Target, a MerR family transcriptional regulator from Micromonospora: MNRDAYVPRRVAAAAVGVTTTTFNHWQERGWVTPDGQRRTLTTRPNKRRRGHLEYLLGDVLDAARDTKLNPRNPGRQTRILITV

Starting nanobody, numbered sequentially along its chain: DVQLVESGGGLVQPGGSLRLSCAASGRTFSAGIMGWFRQAPGKAREFVVAILLGYALHDAVSLEGRFTISRDNAKNTVYLQINSLRPEDTAVYYCASNRRTNLLRFTNLALVEYWGQGTLVTVSS

Predicted structure:
């Protein structure tokens, strides 16, 4: 995965299959890694859309991985395949 | 139903270039994800690159700047430009598509919804 790419919010959220609400929580408050450290997204200004940000894809991928593994994170998806 | 047809494969010398095409027929995927995988002889099929909402998202190996994905929405066609071809680029190249935009699912072979038949690229010295 090209972890060094910067992408707009909608692309970032779509790439990892999360809601905009979950993504905004990562942006505003960060998330907690499996070893208990808090991380935040790296951002840069969007040169084509004044007032908008782009997000480092590597951090977005890490957030998706870490929040799946750690129930303390906001927006954790709990879609578990139910076995009878 | 969706059909994906790749073309543009062939035999080229090292340092050459090829442009692969993937024409989609059936339902339109204006909001979906399309991309390319490849399978070298004796190896597992691997993700190369996807295009998602106009953004190219690719494996770190393909980041050497040799692979460029593009999409023509009017023709419902995705292209893969491969420059500075090397013998290790020899593989069958497969077009793939999912209706939903989720890159993490798309890079998992078991979760790819539509496959093309593949086009062979051979790079020989």
């Amino acid at each position: 995965m090209n972890r060094d790419a910067y992408v707009p919010r909608r692309v970032a959220a779509a790439a990892v299959g999360v809601t905009t609400t979950t993504f905004n929580h990562w942006q505003e408050r960060g998330w907690v890694t499996p070893d208990g450290q808090r991380r935040t997204l790296t951002t840069r200004p969007n040169k084509r859309r004044r007032g908008h940000l782009e997000y480092l894809l590597g951090d977005v991928l890490d957030a998706a991985r870490d929040t799946k593994l750690n129930p303390r994170n906001p927006g954790r998806q709990t879609r578990i395949l139910i076995t009878v | 139903d969706v059909q994906l047809v790749e073309s543009g494969g062939g035999l080229v010398q090292p340092g050459g270039s090829l442009r692969l095409s993937c024409a989609a027929s059936g339902r339109t995927f204006s909001a979906g994800i399309m991309g390319w995988f490849r399978q070298a002889p004796g190896k597992a099929r691997e993700f190369v690159v996807a295009i998602l909402l106009g953004y190219a998202l690719h494996d770190a190996v393909s980041l050497e700047g040799r692979f460029t994905i593009s999409r023509d929405n009017a023709k419902n066609t995705v292209y893969l430009q491969i420059n500075s071809l090397r013998p290790e680029d020899t593989a069958v190249y497969y077009c793939a598509s999912n209706r939903r935009t989720n890159l993490l699912r798309f890079t998992n072979l078991a979760l790819v919804e539509y496959w093309g038949q593949g086009t062979l690229v051979t790079v020989s010295s």

Every structure and binding outcome described here was predicted by computation, and none was measured.

## Mutant 1: N102T

N102T, in CDR3, underperformed the starting design, the initial reference, in silico. Asn102 had only grazed the target's Ala14, Ala15, Val16 and Gly17, yet with threonine no reliable binding mode emerged. Such light contacts did not explain the loss.

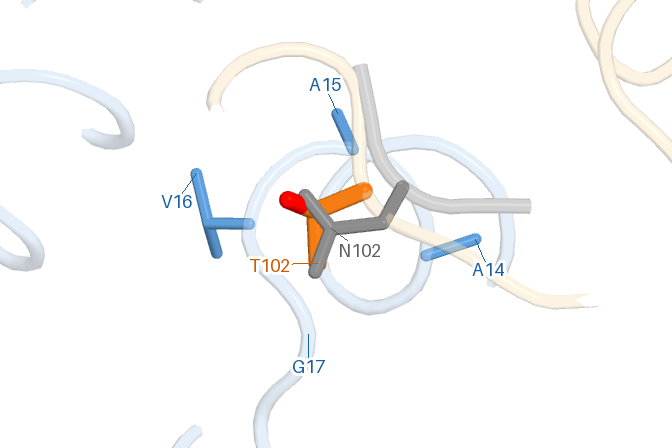
N102T beside target Ala14, Ala15, Val16 and Gly17, with the old side chain gray, the new one orange and the target's residues blue. The close-ups each come from a single predicted structure, whose polar contacts are dashed; the discussion ignores those that don't recur across predictions.

## Mutant 2: L53R

Predicted affinity fell with the CDR2 change L53R. Leu53 had packed against target Arg10 and Val11, whereas the mutant could not be placed with confidence. Arginine probably suited neither neighbour, bringing a like charge to one and a polar tip to the other.

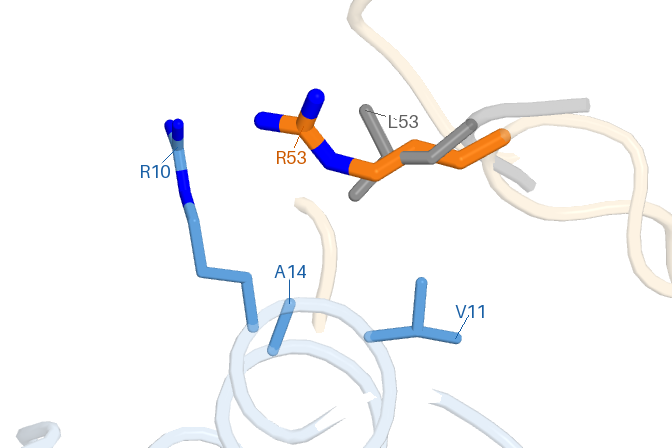
L53R near target Arg10, Val11 and Ala14.

## Mutant 3: L104Y

L104Y, in CDR3, was predicted to be neutral and was not kept. Tyr104 preserved the packing on target Val16 and added packing and a hydrogen bond at target Leu61, while binder Thr101 settled against target Ala14. Losing Leu104's backbone hydrogen bond to target Ala15 may have offset these gains.

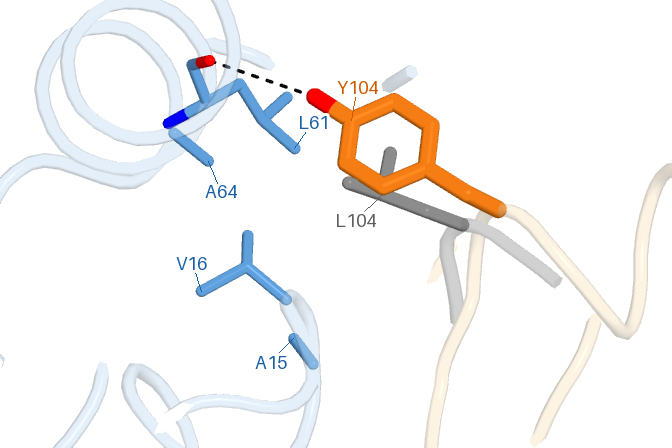
L104Y with target Ala15, Val16, Leu61 and Ala64.

## Mutant 4: L103W

The CDR3 change L103W was predicted to be deleterious. Leu103 had rested on target Met1 and Ala15, pairing backbones with the latter. Tryptophan left the complex uncertain, perhaps because its rigid ring was too bulky to let the backbones meet.

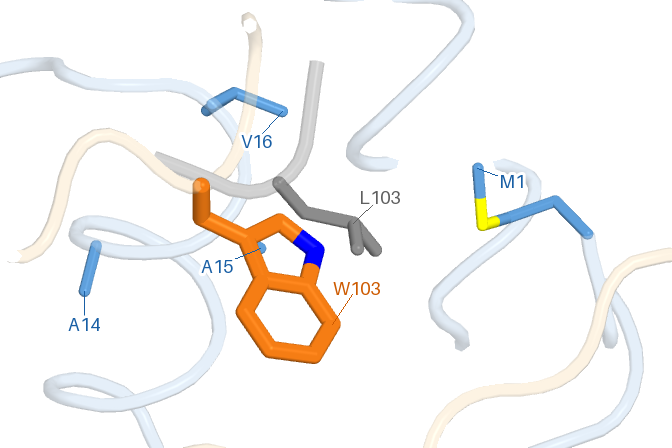
L103W laid onto the reference pose, with target Met1, Ala14, Ala15 and Val16.

## Mutant 5: Y55W

Y55W, in CDR2, left predicted affinity about level and was set aside. Although the pose shifted, tryptophan covered target Val7, Pro8 and Val11 as tyrosine had. This nonpolar patch appeared to accept either aromatic ring.

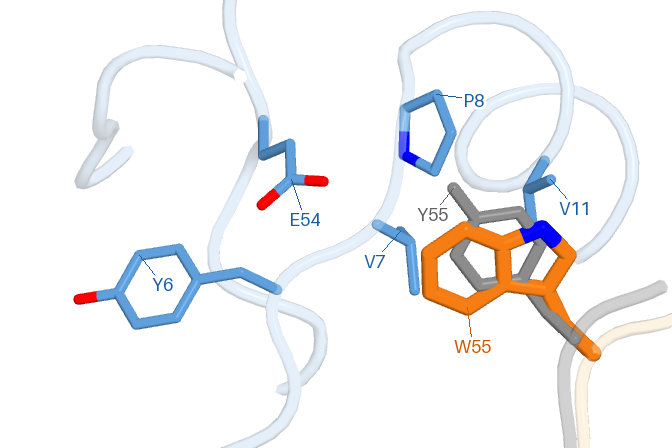
Y55W facing target Tyr6, Val7, Pro8, Val11 and Glu54.

## Mutant 6: L53N

L53N underperformed the reference in silico. Leucine's packing on target Arg10 and Val11 gave way to an unreliable pose. Since uncharged asparagine also fared poorly, the position probably needed a hydrophobic side chain against the valine and the arginine's aliphatic stem.

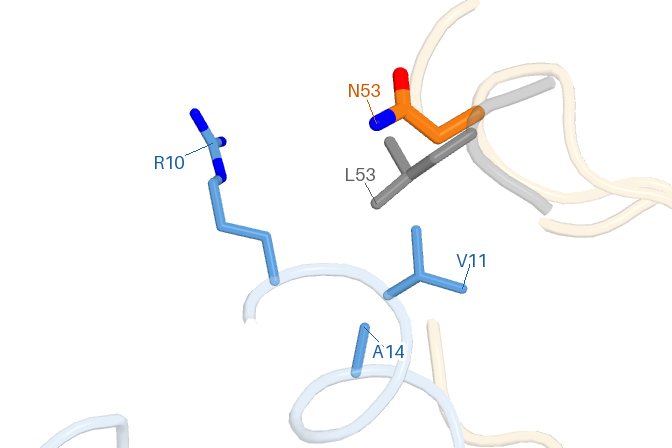
L53N superimposed on the reference pose, near target Arg10, Val11 and Ala14.

## Mutant 7: T101N

With T101N in CDR3, predicted affinity rose, and the mutant became the reference. Thr101 had brushed target Ala14, and Asn101 brushed Gly17 as well. These faint contacts hardly accounted for the gain; asparagine may have better suited the loop's shape.

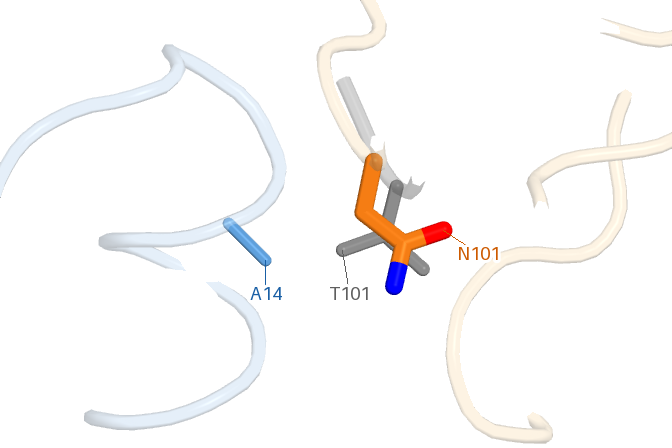
T101N next to target Ala14.

## Mutant 8: L53Y

L53Y lowered predicted affinity relative to the new reference. Tyrosine still packed on target Arg10 and Val11, but the binder's framework residue Leu63 lost its contact with target Asn2. The larger ring may have nudged the binder out of place, suggesting that shape mattered here alongside hydrophobicity.

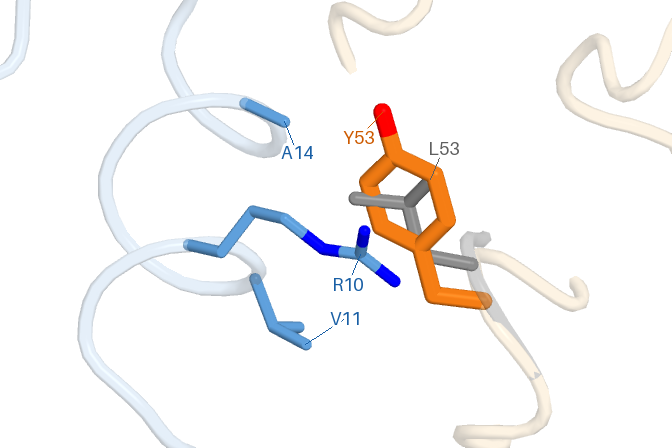
L53Y against target Arg10, Val11 and Ala14.

## Mutant 9: L57T

L57T, in CDR2, was predicted to be strongly deleterious. The binder's Leu57 had made only glancing contact with the target's Asn2 and Leu57, but the mutant had no dependable pose. Shorter, more polar threonine may have removed nonpolar bulk that supported the loop or the interface.

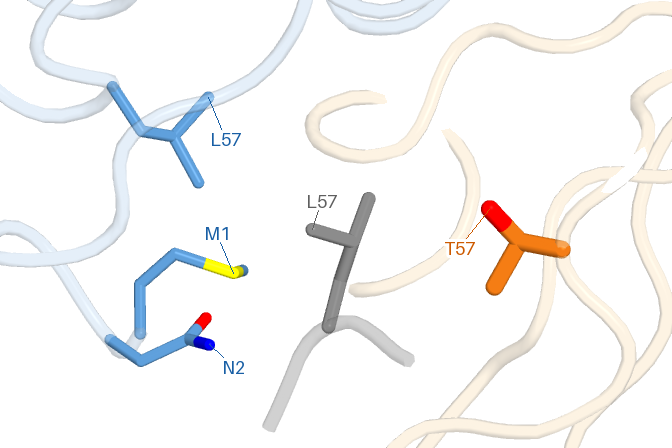
L57T laid onto the reference pose, with the target's Met1, Asn2 and Leu57.

## Mutant 10: H58L

Predicted affinity dropped with H58L, also in CDR2. His58 had paired backbones with target Met1 and Asn2, and had further hydrogen bonded to and packed on Asn2. Leucine kept only the backbone pairing with Asn2, so histidine's ring probably helped hold the target's N-terminus in position.

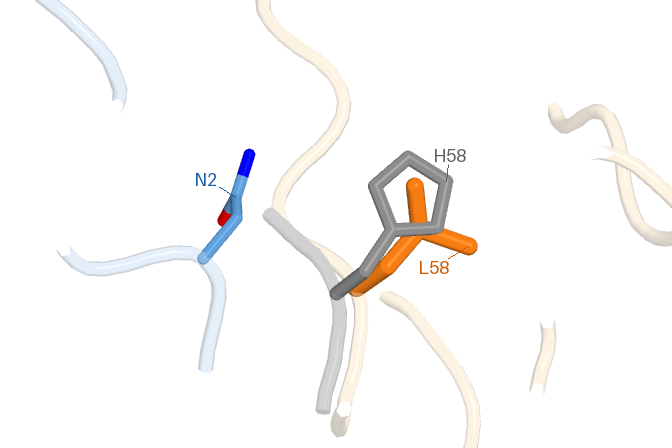
H58L beside target Asn2.

## Mutant 11: L52P

The CDR2 change L52P underperformed by a wide margin in silico. Leu52 had lain against target Ala14 and Ala15, while proline yielded no convincing complex. It probably lacked the reach to cover these small helix residues and may also have distorted the loop's backbone.

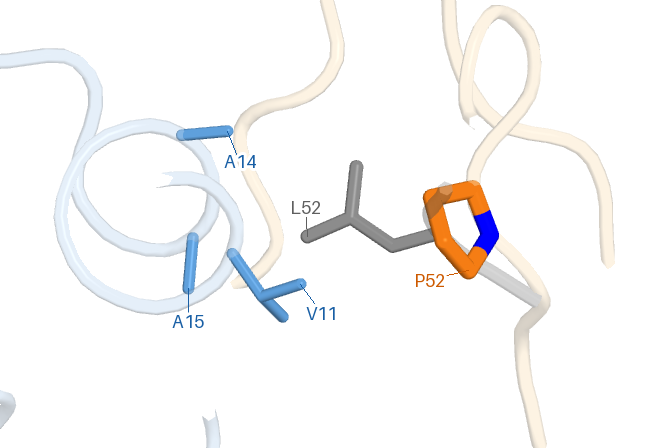
L52P superimposed on the reference pose, with target Val11, Ala14 and Ala15.

## Mutant 12: L52V

L52V was predicted to be deleterious. In place of leucine's packing on target Ala14 and Ala15, valine merely skimmed Val11 and Ala14. Binder Leu103 gained a backbone hydrogen bond to target Ala14, but binder Leu63 came away from target Asn2. Valine, though hydrophobic, seemed too short.

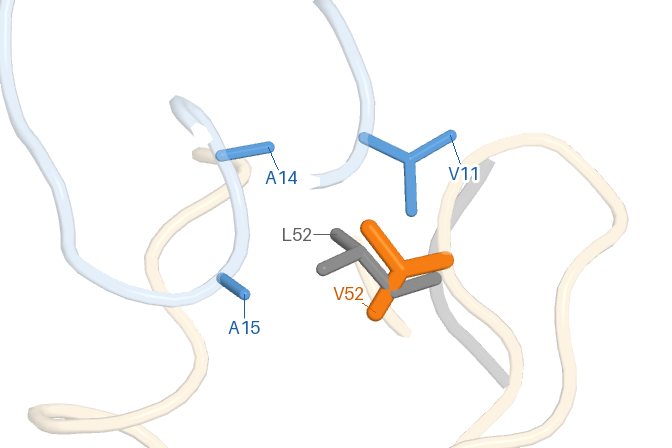
L52V facing target Val11, Ala14 and Ala15.

## Mutant 13: N102M

N102M reduced predicted affinity. Asn102 packed on target Gly17 in this reference, and methionine did likewise, leaving the decline unexplained by contacts. With threonine also disfavored, asparagine may have been supporting the local conformation of CDR3.

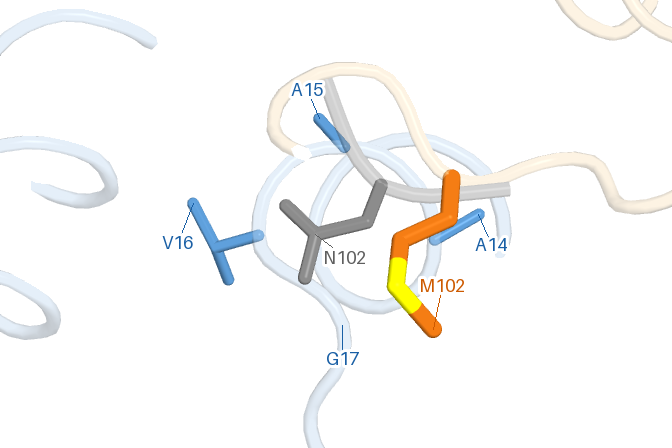
N102M near target Ala14, Ala15, Val16 and Gly17.

## Mutant 14: L57F

L57F outperformed the reference in silico and replaced it, carrying T101N along. Where leucine had scarcely reached the target's Asn2 and Leu57, phenylalanine packed on its Met1, Val11 and Leu57. The ring apparently filled a hydrophobic space, consistent with the loss seen for smaller threonine.

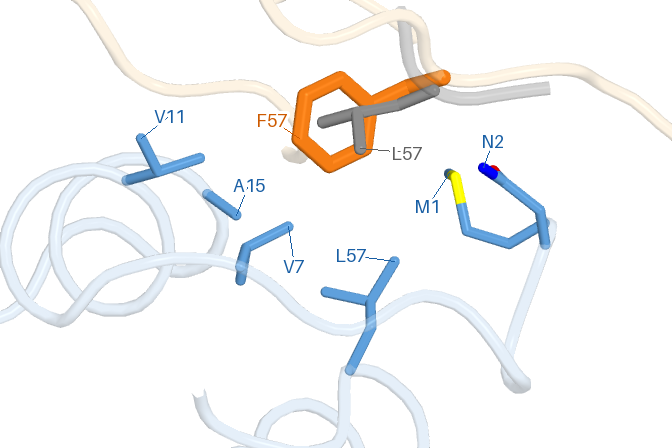
L57F among the target's Met1, Asn2, Val7, Val11, Ala15 and Leu57.

## Mutant 15: N108D

N108D, in CDR3, was predicted to be neutral, and the reference stood. Neither asparagine nor aspartate touched the target consistently, although binder His58 regained packing on target Asn2. The added charge probably lay too far from the interface to matter.

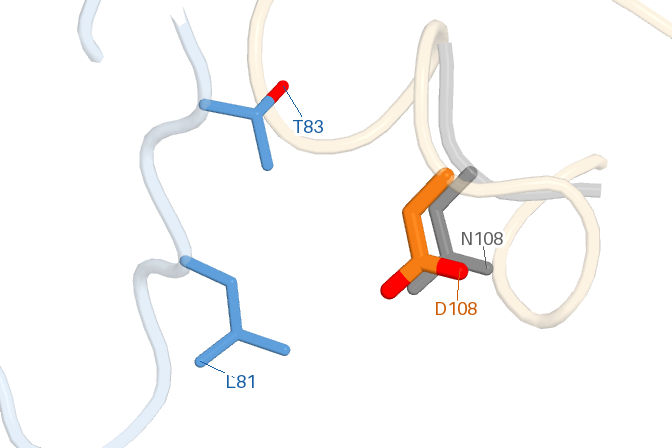
N108D with target Leu81 and Thr83.

## Mutant 16: Y55D

Predicted affinity fell sharply with Y55D. Tyr55 had covered target Val7, Pro8 and Val11, and without it the binder found no trustworthy placement. Unlike tryptophan, aspartate offered little surface and a charge that would be costly to bury, a likely mismatch for this patch.

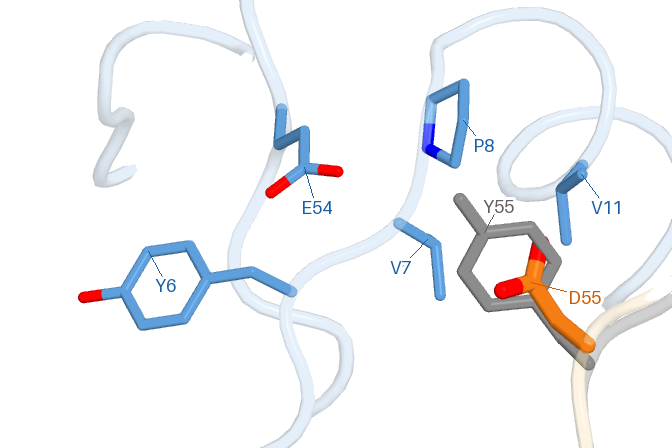
Y55D facing target Tyr6, Val7, Pro8, Val11 and Glu54.

## Mutant 17: L52M

L52M was predicted to be beneficial and joined T101N and L57F in the reference. Methionine packed on target Ala14 and Ala15 as leucine had, and binder His58 recovered its packing on target Asn2. That contact had also returned with neutral N108D, so a likelier cause was methionine's long, flexible chain fitting the helix better.

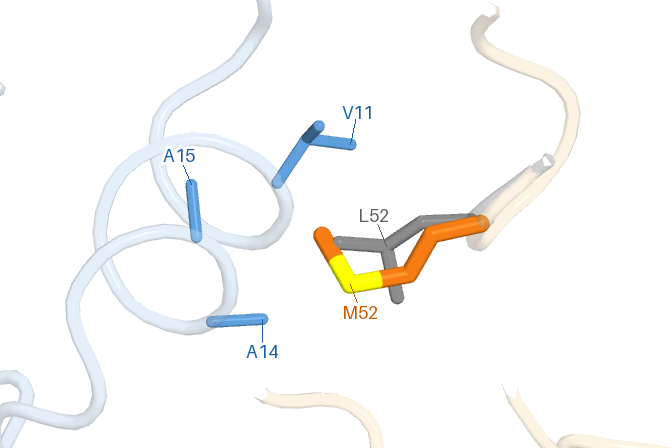
L52M against target Val11, Ala14 and Ala15.

## Mutant 18: D59Y

D59Y, in CDR2, greatly underperformed in silico. Asp59 had only just touched target Met1, yet tyrosine left the binding mode unresolved. That contact explained little, though the ring may have crowded the target's N-terminus or unsettled the loop.

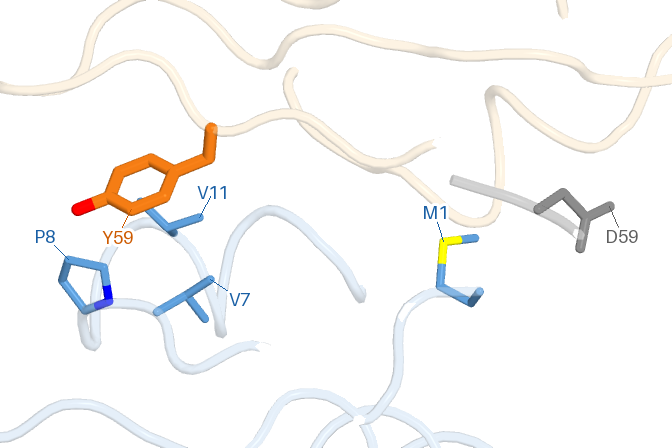
D59Y laid onto the reference pose, with target Met1, Val7, Pro8 and Val11.

## The final design

The best design was mutant 17, combining L52M, L57F and T101N. It far outperformed the starting nanobody in silico, and its interface was predicted with confidence.

Final sequence: DVQLVESGGGLVQPGGSLRLSCAASGRTFSAGIMGWFRQAPGKAREFVVAIMLGYAFHDAVSLEGRFTISRDNAKNTVYLQINSLRPEDTAVYYCASNRRNNLLRFTNLALVEYWGQGTLVTVSS

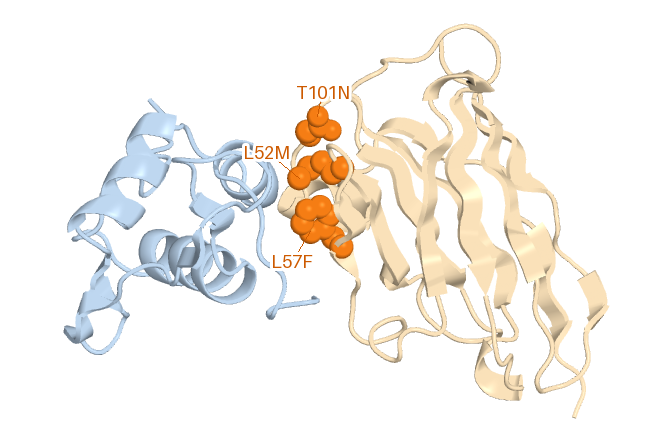
The whole final complex, with the target pale blue, the binder pale orange and the side chains that differ from the start as orange spheres.

## What the predictions favored for this target

The predictions favored hydrophobic side chains from CDR2, each sized to its site. Position 52 did best with long, flexible methionine over target Ala14 and Ala15, position 53 with leucine against target Arg10 and Val11, and position 55 with an aromatic ring over target Val7, Pro8 and Val11. Position 57 preferred phenylalanine, whose contact with the target's Leu57 persisted in the final model.

Backbone hydrogen bonds secured both sides of this patch. Binder Ala56 and His58 held the target's N-terminus, assisted by Leu63 packing on target Asn2. In CDR3, Leu103 and Leu104 bonded to target Ala15 and between them packed on target Met1, Ala15, Val16 and Leu61. Tyrosine was tolerated at 104, and asparagine was preferred at both 101 and 102.

The changes to avoid, by these predictions, were short side chains at 52 and 57, arginine, asparagine or tyrosine at 53, aspartate at 55, leucine at 58, and large rings at 59 and 103. Lightly contacting positions such as 59 and 102 also proved sensitive in the models, so sparse contact did not mean a residue could be freely replaced.